Researcher: A helical tryptophan of the target, an XRE family transcriptional regulator, meets both a strand and a helix of this 63-residue minibinder.

The target sequence is: MERLGTPRTTGTPAEQFHHDLLDALHDAVEARLRTVERRGGDIAQLGDPHELAERMAATLPVAAHPFDVELGPFYDTTGLSRWWGVSRQALADRVRRGTLLACRTFDGHLVYPAFQFARDGAVRPGIAEAVAVFSRAGVDGWTAAIWLTTASAAFDGDSAVDHLVVHRASAAAVRRVLRQAQADVAAWAA

The starting binder is: MIIEIGRLTRKELRIFLRLFNRRFGRLVDEIVENDDDDRYVILVFEDPDGDEHVVIVRYDDDD

Backbone model:
């Protein structure tokens, strides 16, 4: 007999995403725990389930702005702190030094565009250097984010981010992005 | 779409608007509001598809 996946009768796209994510997470966690047991492990020894769940939830990006389609998604400080395993002060220090891109919302909170991160969670080379150029020039985080993601003739129709991805952040690609960031900052000051 | 941007200087705002307008559309309206302790501007942009975007920017009047 065929198994039928019956859709729920009513729900917003957000409600449907919530249900689908929780269903997928249930299956993924269950499979992982059974693997631990098959290898002779005791799942009761994995630690506090509440703490484990909080760490897992902290890996979800937080969409804080209507710009999600174009600049997002974004992490908030709590989510990024948990993802990197570092303190809020460590994040603040990196923003101050210009090595992490943050955008300040109207209510004073910081959000962090996901496009800056490589798979290992580090800020992608070339992006970090451009962010430092903008930070030293007094350019705000939203302006820097727009610059990094906007298609440009300087990068043959790619954005700076796309240029770095395509060229795997080669030294030449990083220098090209940095040179263009410096040139544009100088032009804005004139 | 709504962008809510924290406190900028007037210089930062001008640079932001230059890049935002090039990327996201034409400025359709600009509404300056003055609250007791805060200044902000409400910017309405129209993209090429005809959709409107709202940007709210709190700024310092310190030119």
């Amino acid at each position: 007999m065929e198994r039928l996946g019956t859709p729920r009768t009513t729900g917003t796209p957000a409600e449907q995403f919530h249900h689908d994510l929780l269903d997928a997470l249930h299956d993924a966690v269950e499979a992982r725990l059974r693997t631990v047991e098959r290898r002779g492990g005791d799942i009761a020894q994995l630690g506090d389930p509440h703490e484990l769940a909080e760490r897992m939830a902290a890996t979800l990006p937080v969409a804080a702005h209507p710009f999600d389609v174009e600049l997002g998604p974004f992490y908030d400080t709590t989510g990024l702190s948990r993802w990197w395993g570092v303190s809020r002060q460590a994040l603040a220090d990196r923003v101050r030094r210009g090595t992490l891109l943050a955008c300040r919302t109207f209510d004073g909170h910081l959000v962090y565009p996901a496009f800056q991160f490589a798979r290992d969670g580090a800020v992608r080379p070339g992006i970090a250097e451009a962010v430092a150029v903008f930070s030293r020039a007094g350019v705000d985080g939203w302006t820097a984010a727009i610059w990094l993601t906007t298609a440009s003739a300087a990068f043959d129709g790619d954005s700076a981010v796309d240029h770095l991805v395509v060229h795997r952040a080669s030294a030449a690609a990083v220098r090209r992005v940095l040179r263009q960031a410096q040139a544009d900052v100088a032009a804005w000051a004139a | 779409m709504i962008i809510e941007i924290g406190r900028l200087t007037r210089k930062e705002l001008r640079i932001f608007l230059r890049l935002f307008n090039r990327r996201f559309g034409r400025l359709v309206d600009e509404i300056v509001e003055n609250d007791d302790d805060d200044r902000y501007v409400i910017l309405v942009f129209e993209d090429p598809d005809g959709d409107e975007h709202v940007v709210i920017v709190r700024y310092d009047d310190d030119d």

Modeller: Every structure here, and every gain, loss or tie, is computed rather than measured.

Researcher: How does a binder with E to P at position 4 and F to D at position 24 stack up against the start?

Modeller: Far behind in predicted binding, with no reliable pose. Binder E4 normally pairs its strand backbone with target F106, while helical F24 rests against target F67, E70 and I146. Proline lacks a backbone NH and aspartate brings charge to a largely oily patch, so either could be responsible.

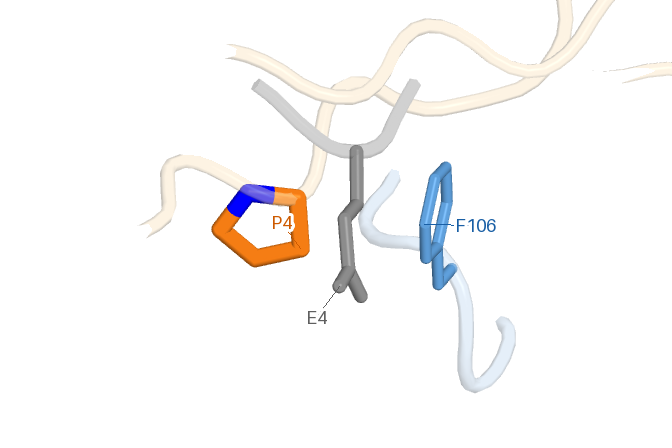
E to P at position 4 beside target F106, with the old side chain gray, the new orange and target residues blue. Only one of the repeated predictions is pictured each time, with dashes for its possible hydrogen bonds; the description keeps to bonds found in a majority of the models.

Researcher: How is binding affected by I to F at position 5?

Modeller: Very negatively, by prediction. The isoleucine, on the first strand, touches target W142. The variant finds no dependable pose, perhaps because the ring is too bulky.

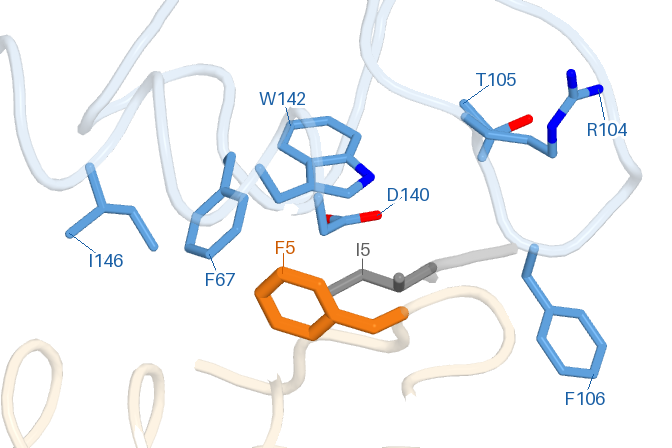
I to F at position 5, near target F67, F106 and W142.

Researcher: Do I to L at position 5 and I to F at position 15 make a better binder?

Modeller: No, a worse one is predicted. Binder I5 touches target W142, and helical I15 touches target W188. The new placement is uncertain, and neither replacement can be blamed alone.

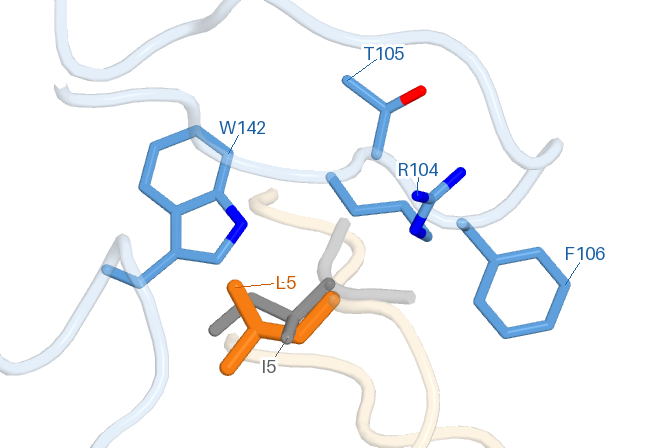
I to L at position 5, laid onto the earlier pose near target F106 and W142.

Researcher: Do E to Q at position 12 and R to K at position 23 reduce affinity?

Modeller: No, they raise predicted affinity greatly, and both are kept. On the binder's helix, E12 lies against target D140, whereas neutral Q12 hydrogen-bonds to the target's G138 backbone. K23 gives up arginine's hydrogen bonds to target I146 and T150, still bonds to T149, and forms a salt bridge with E70. Less charge repulsion, the new ion pair, or both could explain the gain.

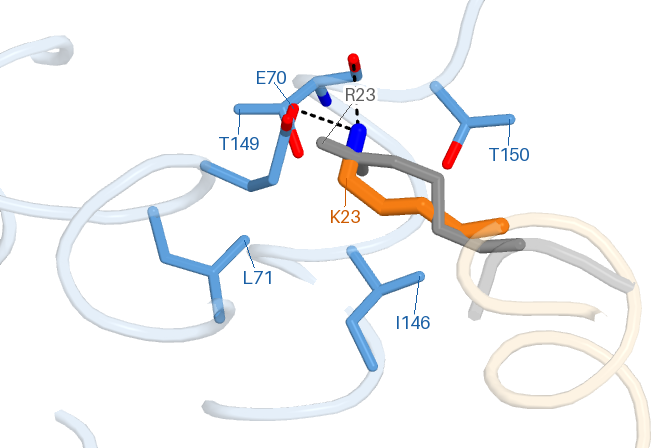
R to K at position 23, with target E70, I146, T149 and T150.

Researcher: Is Q to R at position 12 stronger, weaker or unchanged against this new best?

Modeller: Much weaker, as modelled. Arginine bonds to the backbone of target A137 as well as G138, but the pose shifts. Binder G6, F16 and L19 lose target R104, W142 and W147 respectively, which probably outweighs the added bond.

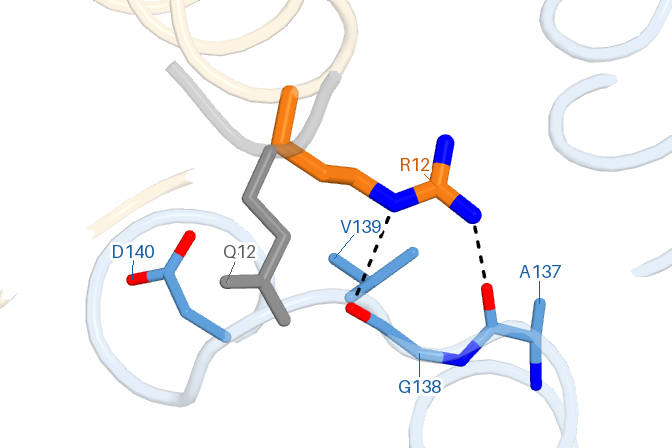
Q to R at position 12, beside target A137 through D140.

Researcher: Imagine the best design so far with only I to F at position 3. How does affinity compare?

Modeller: It is predicted to be higher, and the replacement is carried forward. On the first strand, isoleucine touches target H65 and F67. Phenylalanine also reaches D68, F74 and W142, and its ring plausibly suits these mostly aromatic neighbours.

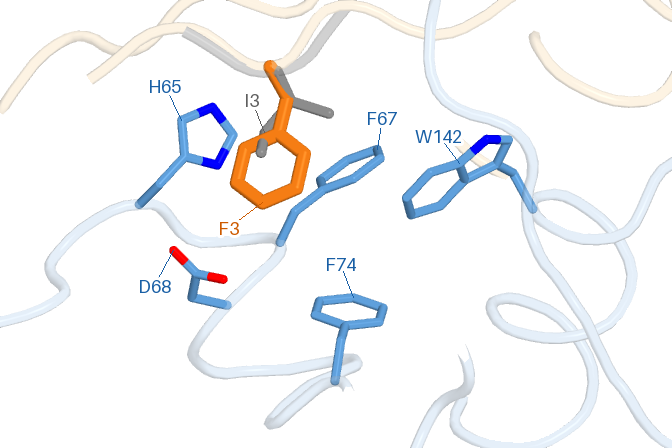
I to F at position 3, among target H65, F67, F74 and W142.

Researcher: Where does I to W at position 5 stand against that design?

Modeller: Far behind in predicted binding. Isoleucine's fit against target W142 gives way to no trustworthy pose, again suggesting limited room.

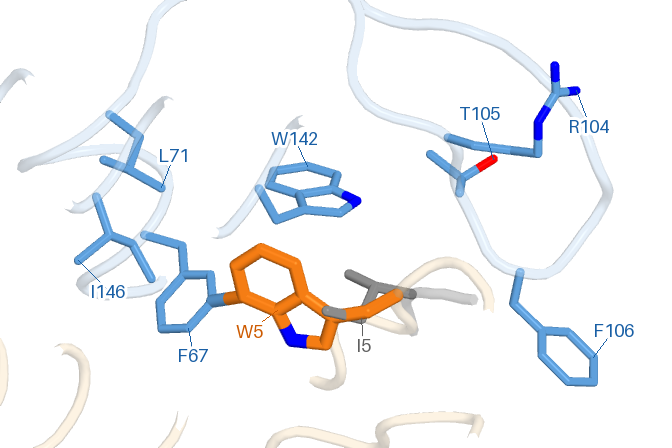
I to W at position 5, near target F67, F106 and W142.

Researcher: What does D to N at position 47 do to binding?

Modeller: It sharply lowers predicted binding. On the third strand, aspartate only grazes target P66, and asparagine has no lasting contact, so local contacts don't explain this. Elsewhere, despite some new contacts, binder F3 loses target H65 and W142, and binder E4 loses its backbone pairing with target F106.

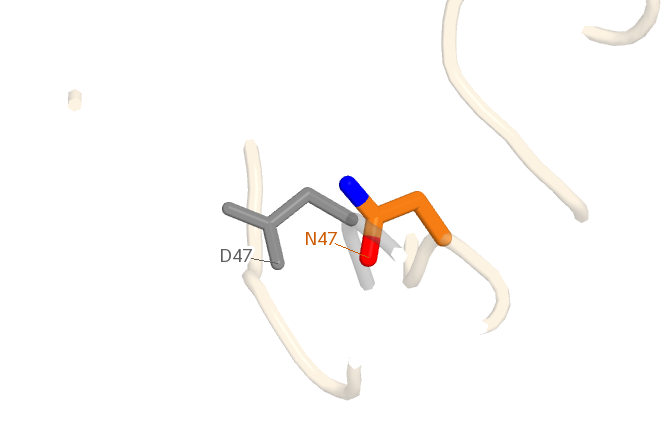
D to N at position 47, with the old binder laid onto the new pose and no target residue near enough to draw.

Researcher: Does F to H at position 3 improve the binder?

Modeller: No, it is predicted to be far worse. Histidine keeps only target F67 from phenylalanine's neighbours, and binder F16 and F24 lose target F67 and P66 respectively. A more polar ring seems to suit this patch poorly.

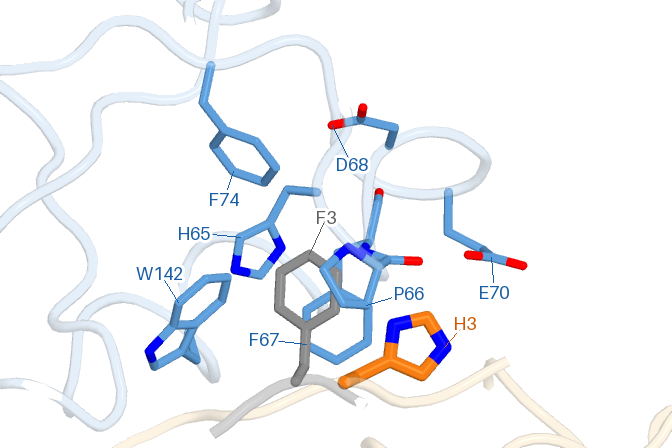
F to H at position 3, with target H65, F67, F74 and W142.

Researcher: Do F to D at position 3 and F to L at position 24 lower affinity?

Modeller: Yes, computed affinity falls steeply. D3 touches only target H65, and L24 keeps target F67 and E70 but loses P66 and I146. Binder F20 also leaves target F67, although binder I2 gains contacts. Losing either ring could contribute.

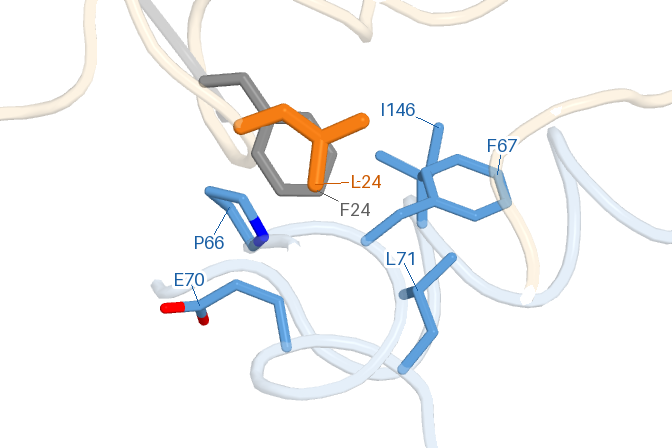
F to L at position 24, near target P66, F67, E70 and I146.

Researcher: Which bin takes F to P at position 3: stronger, weaker or no change?

Modeller: No real change is predicted, so F3 stays. Proline touches only target H65 and F67, and binder F16 loses F67. However, binder I5 gains target F67 and binder F20 gains target I146, which may compensate. An aromatic ring appears not to be essential here.

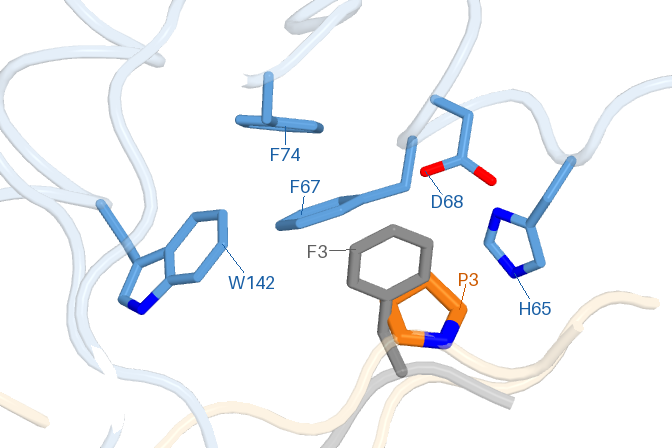
F to P at position 3, among target H65, F67, F74 and W142.

Researcher: Suppose the only difference is R to K at position 58. How does affinity compare?

Modeller: Predicted affinity is higher, making this the best design so far. Both residues lie against target F106 from the fourth strand, but lysine also hydrogen-bonds to its backbone, as arginine does in the starting design. Binder I56 regains F106, and binder M1 picks up target A63 and A64. The shorter side chain may let this edge seat better.

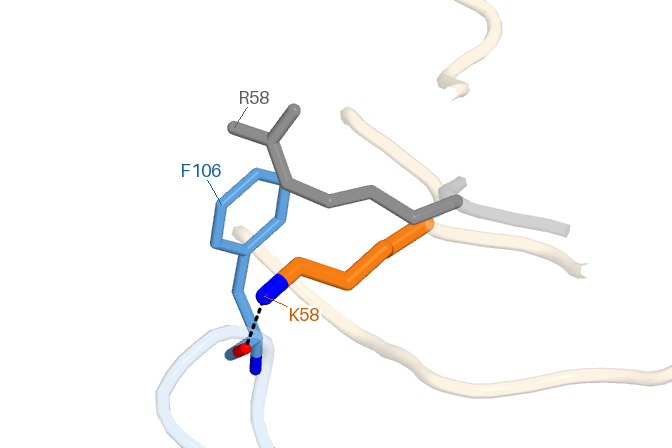
R to K at position 58, beside target F106.

Researcher: How does I to F at position 5 stack up in this newer design?

Modeller: Far behind it, by prediction. The ring touches target F67 and T105 as well as W142, but binder F3 loses target F74, and both E4's backbone pairing and I56's contact with target F106 go. The extra bulk seems to wedge the strands apart.

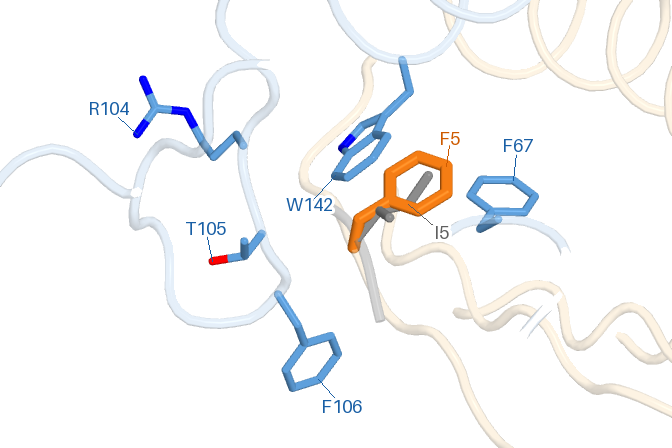
I to F at position 5, with target F67, T105, F106 and W142.

Researcher: How is binding affected by I to V at position 5 with K to R at position 23?

Modeller: Negatively, in the prediction. V5 still touches target W142, and R23 keeps the salt bridge to target E70 while bonding to I146, T149 and T150. Binder M1 loses target A63, but the contacts offer no clear explanation, and this trial isolates neither replacement.

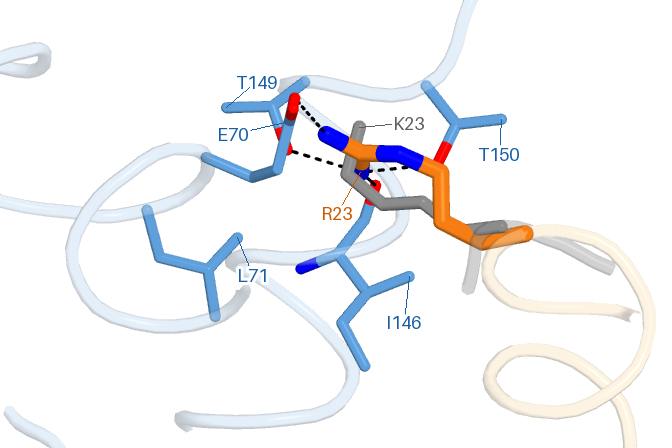
K to R at position 23, with target E70, I146, T149 and T150.

Researcher: Does Q to Y at position 12 make a better binder?

Modeller: No, a worse one is expected, despite added contacts elsewhere. Tyrosine lies against target G138 and V139, and bonds to the backbone of A137 instead of G138. As with arginine, a larger residue may fit this target loop less well.

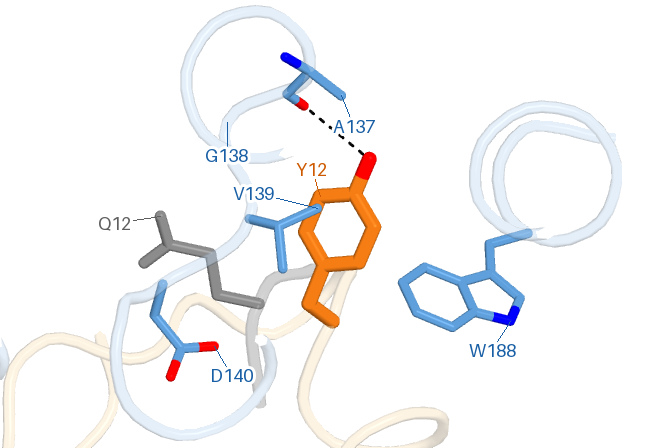
Q to Y at position 12, near target A137, G138 and V139.

Researcher: Does K to Y at position 23 reduce affinity?

Modeller: Yes, predicted affinity drops greatly, and no credible pose emerges. Lysine lies along target I146, T149 and T150 and pairs with E70. Tyrosine cannot form that salt bridge and may crowd the site.

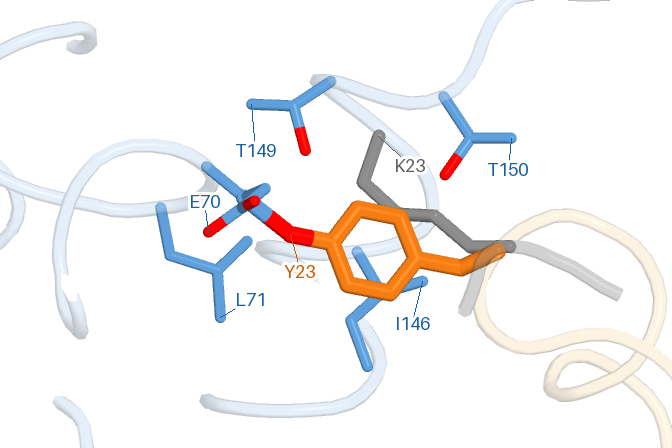
K to Y at position 23, with target E70, I146, T149 and T150.

Researcher: Which design is best overall?

Modeller: The one with I to F at position 3, E to Q at position 12, and R to K at positions 23 and 58. It has a confidently modelled interface and is predicted to bind far better than the start.

Its sequence is: MIFEIGRLTRKQLRIFLRLFNRKFGRLVDEIVENDDDDRYVILVFEDPDGDEHVVIVKYDDDD

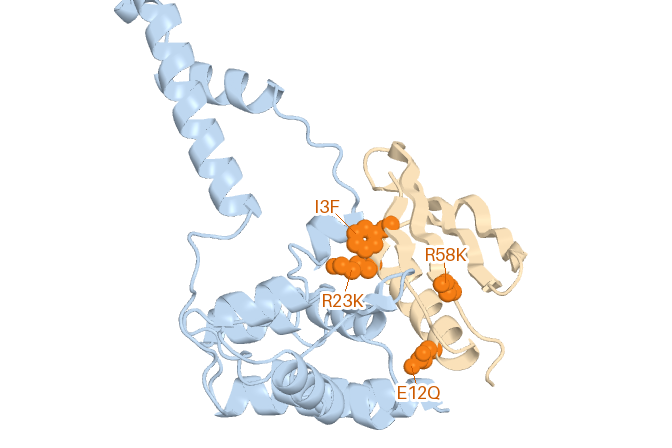
The final complex, target pale blue and binder pale orange, with side chains that differ from the start as orange spheres.

Researcher: What does this target want from a binder?

Modeller: The predictions favor a strand whose backbone pairs with target F106 and R104 through binder positions 4 and 6, supported by I56 and K58. They favor a nonpolar residue at position 3, phenylalanine or proline, and isoleucine at position 5 against target W142. On the binder's helix, hydrophobic I15, F16, L19, F20 and F24 cover target F67, I146, W147 and W188, flanked by neutral Q12 at target G138 and positive K23 at target E70.

They disfavor aromatic rings at positions 5 and 23, polar residues at 3, larger residues at 12 and asparagine in place of D47. Extra contacts at one position tend not to pay when they cost the backbone pairing.